# Residue replacements in a minibinder against a GspE N-terminal domain protein

The target is the type II secretion system protein GspE N-terminal domain-containing protein from an Omnitrophica bacterium.

Target sequence: MVYSRREIISKKQLFGQILLKRGLITDEQLRDALEAQKKYGGVLGEILVKLGYLTERDVVVALIVQCGFPYIAVNKYDIDPKVLTLLSEEKAKQFNAIPLDKVGDVLSVVMANPLDIATIEEIEKITNCKVATFIATKTEIEEAIKRCYSKKE

Starting binder sequence: GFIIRRIIRKYRRIGERIFAELEWIIRELRATSDPGRRRALFDQADRASREFARENAILMGHVLAHDSQELWRFYVRNFRRHMALVNQAEDLD

In silico complex, binder last:
Amino acid sequence: MVYSRREIISKKQLFGQILLKRGLITDEQLRDALEAQKKYGGVLGEILVKLGYLTERDVVVALIVQCGFPYIAVNKYDIDPKVLTLLSEEKAKQFNAIPLDKVGDVLSVVMANPLDIATIEEIEKITNCKVATFIATKTEIEEAIKRCYSKKE
Amino acid sequence: GFIIRRIIRKYRRIGERIFAELEWIIRELRATSDPGRRRALFDQADRASREFARENAILMGHVLAHDSQELWRFYVRNFRRHMALVNQAEDLD
Repeated sequence: MVYSRREIISKKQLFGQILLKRGLITDEQLRDALEAQKKYGGVLGEILVKLGYLTERDVVVALIVQCGFPYIAVNKYDIDPKVLTLLSEEKAKQFNAIPLDKVGDVLSVVMANPLDIATIEEIEKITNCKVATFIATKTEIEEAIKRCYSKKE
Repeated sequence: GFIIRRIIRKYRRIGERIFAELEWIIRELRATSDPGRRRALFDQADRASREFARENAILMGHVLAHDSQELWRFYVRNFRRHMALVNQAEDLD
């Protein structure tokens, strides 16, 4: 099912093949990125950007269009200060994520890398919430963290 | 405004229909152990979630065009509700 945890895991495993099938990268570019990932770790999309094979925008568009993650212009969204307290500034920076809204036990979170299951699970542990994931660029999220957490009580 | 509320009414109606279908599927999955029936229910849930994804992409276009806090908040909460139901259904697999 679209947006389920199992679907996110499936998209994580298939992301390189999705990019290849859509003609966004070549076989050789994928091999280079997977070798770099094996050697240095890291997220495949970021590695592809660092190697110059895709732009940050290309990766975000692929996650939206090919993987179905809901985009949000996070710097235009008014975040309730009480929601921000659920995740510290330090954790928000570490995770490249910012909380948007909480309804019941579900926390809506914007992430630069919504395929990062380990980070999603860690946010769930810290906040004791289930996480609903939105995507924005790393730059947008960094700007939002700077703006939102600088407005102290 | 009036235009924002019209968009919200439309997509709330679409969402409520899909959410009701997913809620019914969840109740049916809890009530049956028949593998054939369960497979049909999971296939139905997958089709409902794909319909939501298509409608949500169109809603995202409206949200970006109008830049309304009311519409942004609806968009975020509508998606949250869908994902909660999808995860409940998937937990029964």

All structures and outcomes here come from computed predictions, and none has been measured.

Design 1. Arg77Lys changes a residue in the binder's third helix that lies against target Asp101 and Val103 and forms a salt bridge with the aspartate. Once it is introduced, the predicted interaction weakens sharply, and the starting design remains the running best. The variant has no reliable placement on the target. Lysine keeps the charge, so arginine's reach or hydrogen-bonding geometry may matter in this background.

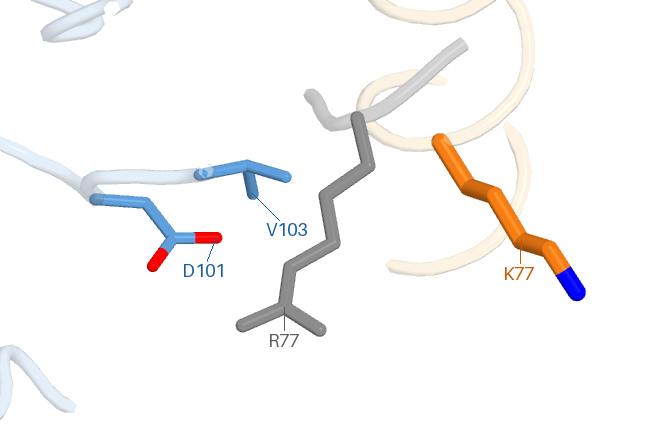
Arg77Lys beside target Asp101 and Val103, with the old side chain gray, the new one orange and target residues blue. Each close-up shows one of several predicted models, with close polar atoms joined by dashes; the text goes by what most predictions agree on, which may be fewer bonds.

Design 2. Tyr75Ile, also in helix 3, replaces a ring that rests on target Phe134 and hydrogen-bonds to the backbone of target Tyr71. Of the running best and this variant, the better predicted binder is by far the running best. No dependable bound structure emerges. Isoleucine has neither the ring nor the hydroxyl, which suggests that hydrophobicity alone is insufficient here.

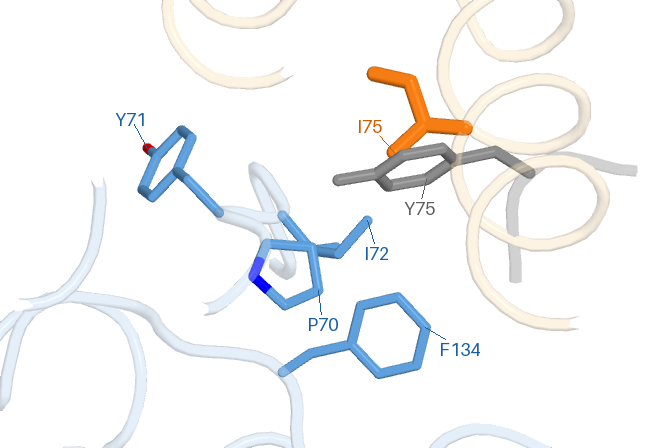
Tyr75Ile with target Pro70, Tyr71, Ile72 and Phe134.

Design 3. Trp72Arg/Arg77Lys/Ala89Leu combines the lysine with two other helix 3 replacements. Trp72 touches target Ile72, Ala73 and Tyr77, Arg77 pairs with target Asp101, and Ala89 meets target Met1. Relative to the running best, the combination strengthens the predicted association, and all three are carried forward. Arg72 contacts target Lys76 and Tyr77 and hydrogen-bonds to the Lys76 backbone, while Leu89 stays on Met1. Lys77 has no stable contact, and binder Arg80 now pairs with Asp101. Since the lysine was harmful alone, one or both companions probably compensate for it.

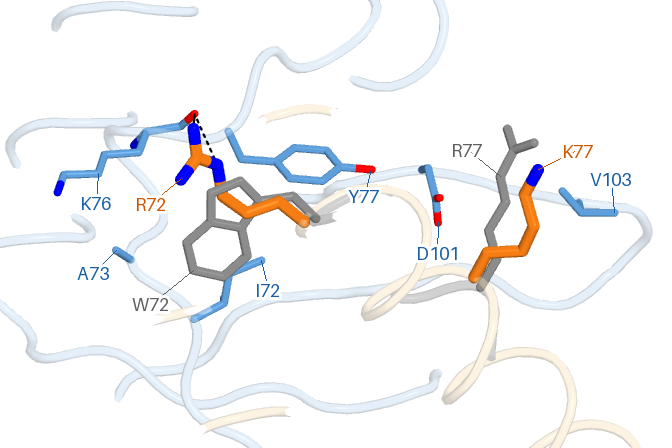
Trp72Arg/Arg77Lys with target Ile72, Lys76, Tyr77 and Asp101.

Design 4. Met60Lys/Arg80His/Val86Leu spans helices 2 and 3. Met60 covers target Ile64, Pro70 and Tyr71; Arg80 meets target Asp101, Val103 and Val106; Val86 touches target Met1 and Ser4. For predicted binding, the set is very harmful and is dropped. His80 hydrogen-bonds to target Ser108 and the Val103 backbone, but Lys60 only grazes the target and Leu86 has no lasting contact. Lost packing may outweigh the new bonds.

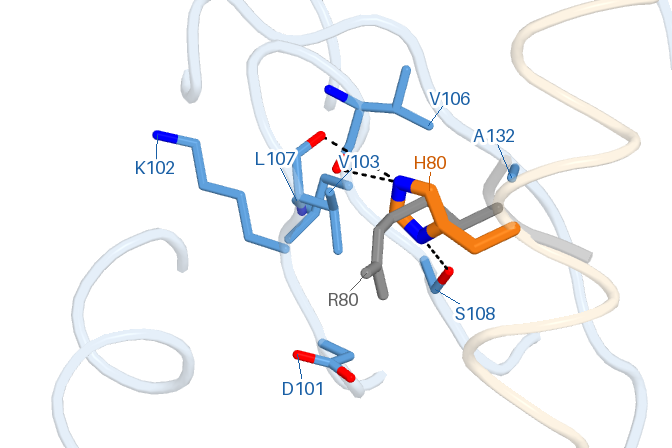
Arg80His with target Asp101, Lys102, Val103, Val106 and Ser108.

Design 5. Arg80Gly removes the side chain that pairs with target Asp101 and lies across target Val103 and Val106. With it introduced, the modelled interaction strengthens, making this the running best. Gly80 hardly reaches the target, but binder Val76 and Lys77 now contact Asp101, and Arg72 reaches target Ile72. A long, charged side chain may have fitted the valine patch poorly and kept its neighbours from settling.

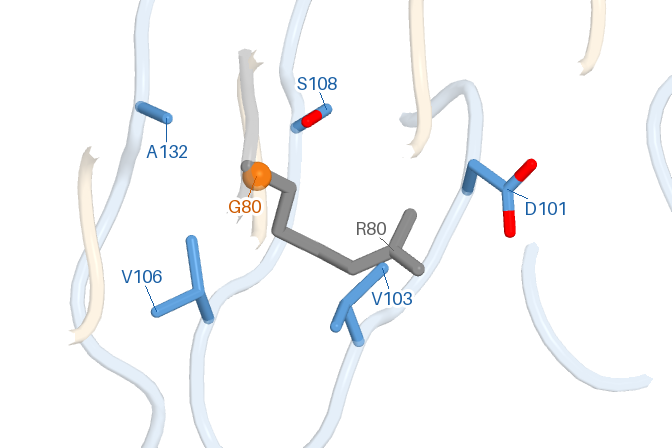
Arg80Gly with target Asp101, Val103, Val106 and Ser108.

Design 6. In Ala53Leu/Leu64Gln/Phe79Trp, the helix 2 residues are Ala53, on target Val2 and Tyr3, and Leu64, on target Tyr71. Phe79 in helix 3 sits among target Tyr3, Pro70, Ala132 and Phe134. Between the two designs, the running best is predicted to bind better. Leu53 and Gln64 keep their partners, while Trp79 trades Ala132 for a hydrogen bond to the target Thr133 backbone. Binder Asp46 and Ser49 lose their bonds to the backbone of target Met1 and Val2, so added bulk may displace that end of the chain.

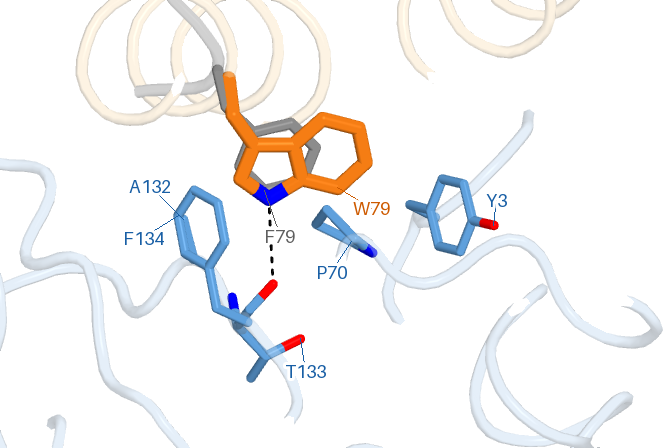
Phe79Trp with target Tyr3, Pro70, Ala132, Thr133 and Phe134.

Design 7. Phe79Ile changes only the ring lodged among target Tyr3, Pro70, Ala132 and Phe134. Relative to the running best, it weakens the computed association and is not kept. Ile79 retains Pro70 and Phe134 and picks up target Val2, but loses Tyr3 and Ala132. A shorter, branched side chain apparently cannot span this site as phenylalanine does.

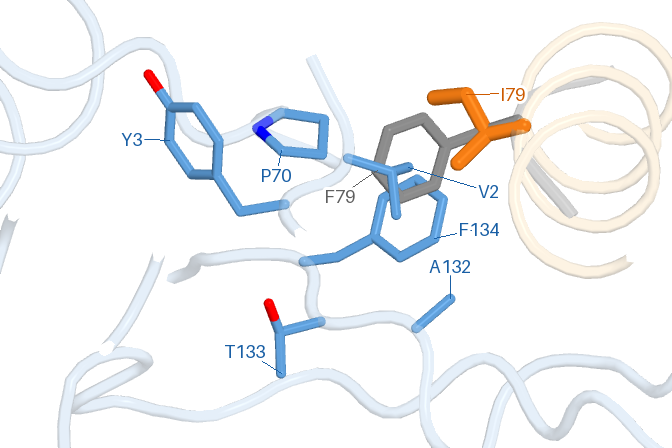
Phe79Ile with target Val2, Tyr3, Pro70, Ala132 and Phe134.

Design 8. Lys77Leu replaces a lysine that, in the running best, touches target Val103 and forms a salt bridge with target Asp101. For predicted binding, it is essentially inconsequential, and the lysine stays. Leu77 lies against both residues without the charge pairing, which suggests that the salt bridge is dispensable in this background if packing remains.

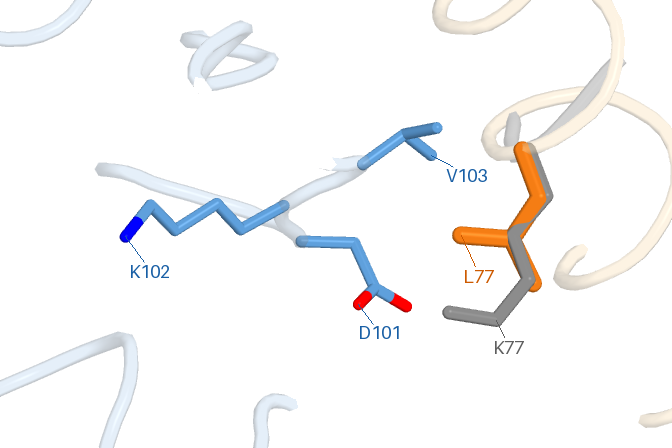
Lys77Leu with target Asp101, Lys102 and Val103.

Design 9. Asp46Phe/Ala53Thr/Arg72Asn alters Asp46, bonded to the target Met1 backbone; Ala53, on target Val2 and Tyr3; and Arg72, along target Ile72, Lys76 and Tyr77. Once these are introduced, the predicted interaction weakens, so none is retained. Phe46 touches Met1 without a hydrogen bond, and Thr53 keeps its neighbours. Asn72 preserves the Lys76 backbone bond but rests only on Tyr77. Both its shorter reach and the bond lost at binder position 46 could contribute.

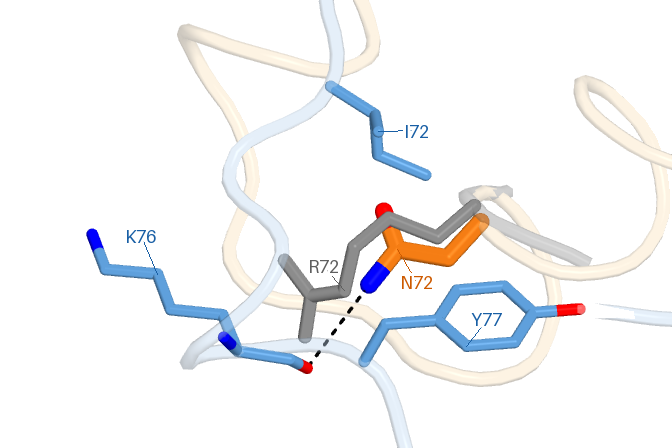
Arg72Asn with target Ile72, Lys76 and Tyr77.

Design 10. Gln69Arg, early in helix 3, replaces a residue that hydrogen-bonds to the target's Asp78 and Lys76 backbone. Of the running best and the variant, neither is the clearly better predicted binder, and Gln69 stays. Arg69 forms a salt bridge with Asp78 but gives up the backbone bond, plausibly an even exchange.

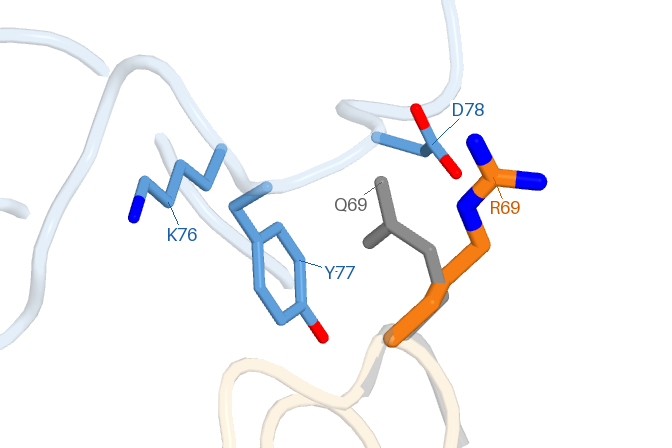
Gln69Arg with target Lys76, Tyr77 and Asp78.

Design 11. Ser49Phe/Val76Thr/Phe79Trp changes Ser49, which touches target Met1 and bonds to the Val2 backbone; Val76, on target Tyr77, Leu100, Asp101 and Phe134; and Phe79 in its hydrophobic site. Compared with the running best, the modelled association is weaker, and the set is discarded. Phe49 loses the hydrogen bond, Thr76 brings a hydroxyl into largely nonpolar surroundings, and Trp79 again misses target Ala132. Any of these could be costly.

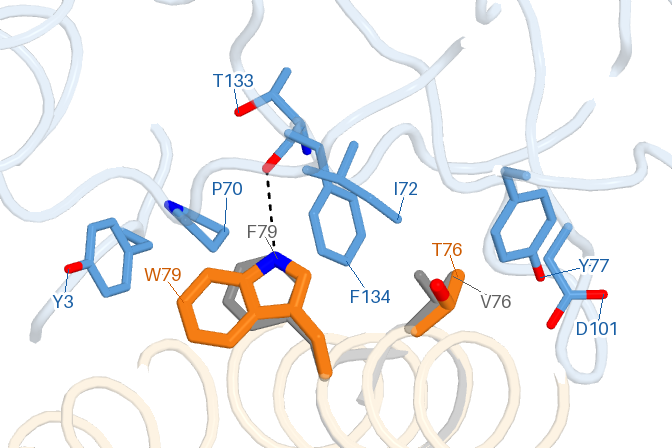
Val76Thr/Phe79Trp with target Tyr3, Pro70, Tyr77 and Phe134.

Design 12. Phe52Ile/Val76Ala/Arg81Gly changes the well-surrounded Val76 along with Phe52 and Arg81, which only brush target Tyr3 and Val103 respectively. For predicted binding, the combination is severely harmful and is dropped. The binder cannot be placed with confidence, so contacts offer no explanation. Alanine might leave a cavity, glycine might loosen helix 3, or Phe52 might support the binder's own fold.

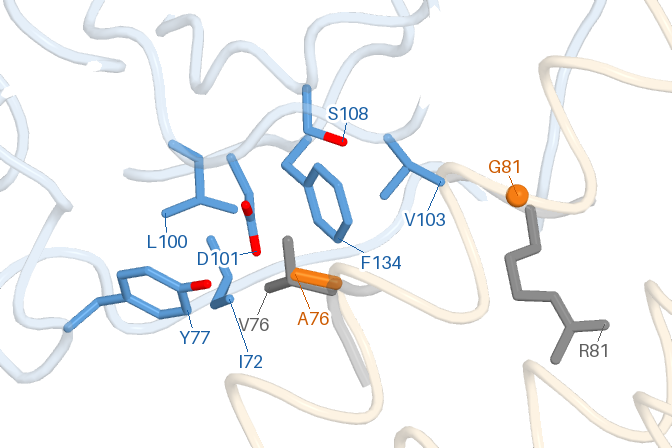
Val76Ala/Arg81Gly with target Tyr77, Leu100, Val103 and Phe134.

Design 13. Arg72Trp/Tyr75Val/Glu90Asp replaces three residues that hydrogen-bond to the target backbone: Arg72 at Lys76, Tyr75 at Tyr71, and Glu90 at Arg5 and Arg6. Once they are replaced, the computed interaction weakens greatly, and the running best stands. Trp72 regains its original contacts, Val75 has no consistent partner, and Asp90 forms a salt bridge with target Arg6. All those backbone bonds disappear, which probably costs more than the new contacts return.

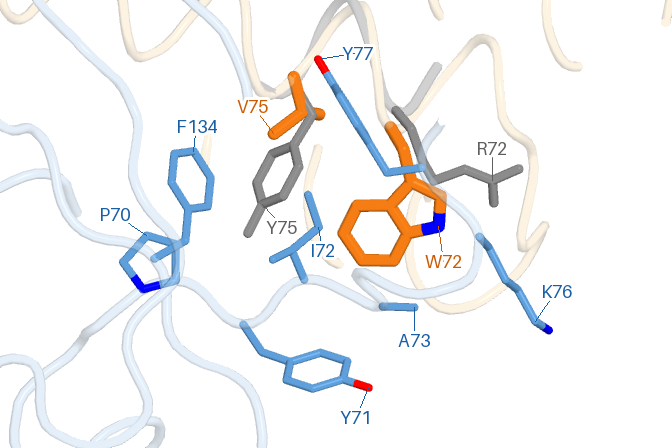
Arg72Trp/Tyr75Val with target Tyr71, Ile72, Lys76, Tyr77 and Phe134.

Design 14. Ala53Val/Tyr75Asp/Asp93Ser affects Ala53, on target Val2 and Tyr3; Tyr75, against target Tyr71, Ile72 and Phe134; and the terminal Asp93, paired with target Arg6. Of the two designs, the better predicted binder is the running best. Val53 keeps its partners, whereas Asp75 and Ser93 make only marginal contact. The missing ring is a likely cause, given design 2, though the lost salt bridge may contribute.

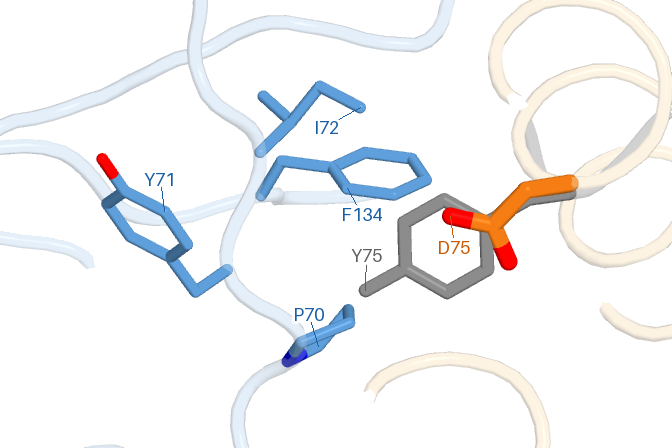
Tyr75Asp with target Pro70, Tyr71, Ile72 and Phe134.

Design 15. Asp46Asn/Lys77Met/Gly80Leu changes Asp46, bonded to target Met1; Lys77, on target Asp101 and Val103; and Gly80, scarcely in contact. Relative to the running best, the predicted association is about unchanged, and the set is not adopted. Asn46 keeps the backbone bond, Met77 keeps the packing, and Leu80 spreads over target Asp101, Lys102, Val103, Val106 and Ser108. There appears to be room at binder position 80, so size alone probably does not explain arginine's disadvantage.

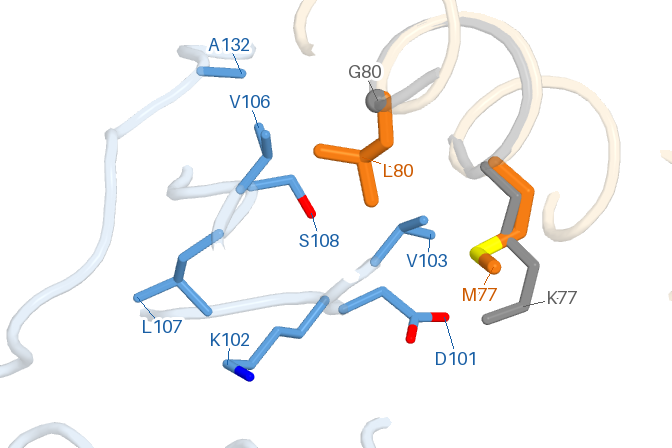
Lys77Met/Gly80Leu with target Asp101, Lys102, Val103, Val106 and Ser108.

Design 16. Met60Gln replaces the helix 2 side chain covering target Ile64, Pro70 and Tyr71. For modelled binding, it makes little difference, and methionine stays. Gln60 rests only on Tyr71 but also hydrogen-bonds to its backbone, which may offset the reduced hydrophobic contact.

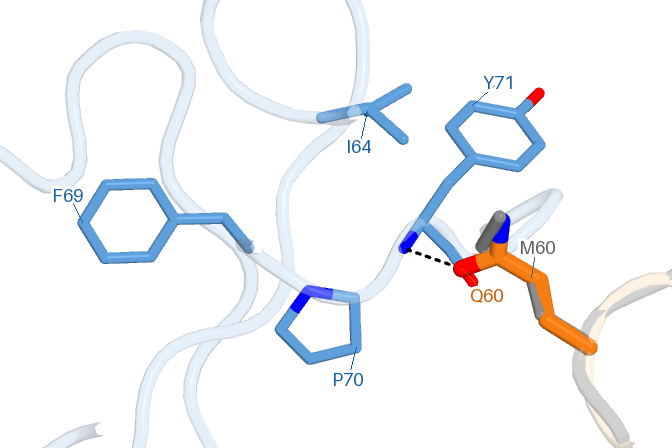
Met60Gln with target Ile64, Phe69, Pro70 and Tyr71.

Design 17. Phe52Leu/Lys77Asn/Val86Ile alters Phe52, at the edge of target Tyr3; Lys77, on target Asp101 and Val103; and Val86, on target Met1 and Ser4. Once these are introduced, the predicted interaction weakens markedly, and none is kept. Leu52 has no persistent contact, while Asn77 and Ile86 only skim the target. Hydrogen bonds to target Met1 and Val2 also vanish, suggesting a shifted fit that cannot be assigned to one replacement.

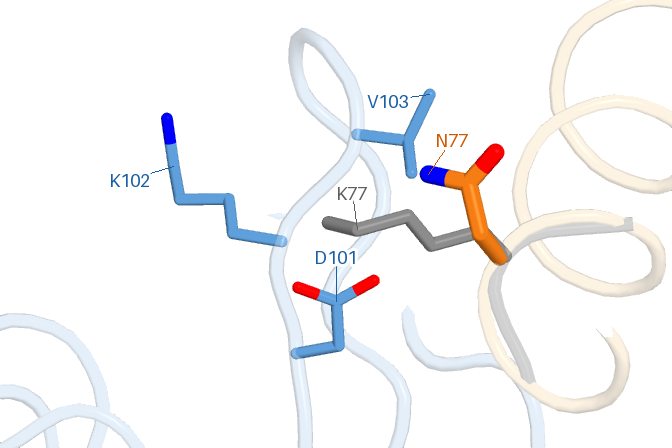
Lys77Asn with target Asp101, Lys102 and Val103.

The overall best is design 5, which carries Trp72Arg/Arg77Lys/Arg80Gly/Ala89Leu. It is predicted to bind far better than the starting design, with a confidently modelled interface.

Final binder sequence: GFIIRRIIRKYRRIGERIFAELEWIIRELRATSDPGRRRALFDQADRASREFARENAILMGHVLAHDSQELRRFYVKNFGRHMALVNQLEDLD

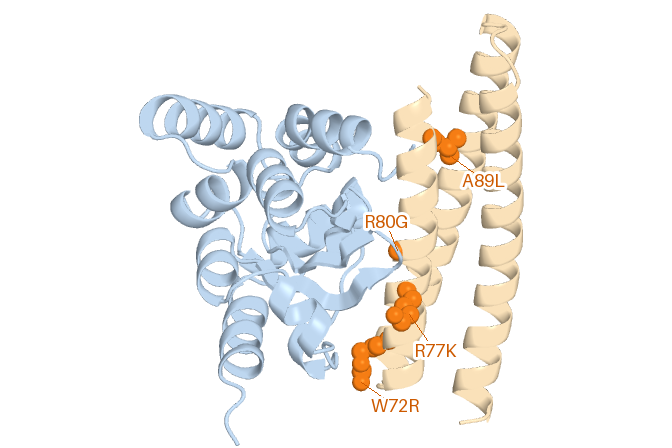
The final complex, with the target pale blue, the binder pale orange and side chains that differ from the start as orange spheres.

The predictions favor a hydrophobic centre on binder helix 3, where Tyr75, Val76 and Phe79 gather around target Phe134. Single replacements support tyrosine at 75 and phenylalanine at 79 over isoleucine. The case for keeping Phe52, Ala53, Val76 and Val86, and for avoiding Trp79, rests only on combined replacements.

Around that centre, they favor polar side chains that reach the target backbone: binder Arg72 to target Lys76, binder Glu90 to target Arg5 and Arg6, and binder Asp46 and Ser49 to target Met1 and Val2. The Ser49 bond is missing from every poorer variant that could be placed, so changes that disturb the target's N-terminal end look risky.

Extra salt bridges and packing do not reliably improve predicted binding. Binder position 80 does better with glycine than with arginine, and accepts leucine in the combination tried. In the final background, position 77 tolerates lysine, leucine or methionine, 69 glutamine or arginine, and 60 methionine or glutamine. Such tolerance depends on context, since the same Lys77 is predicted to be very costly when placed alone in the starting design.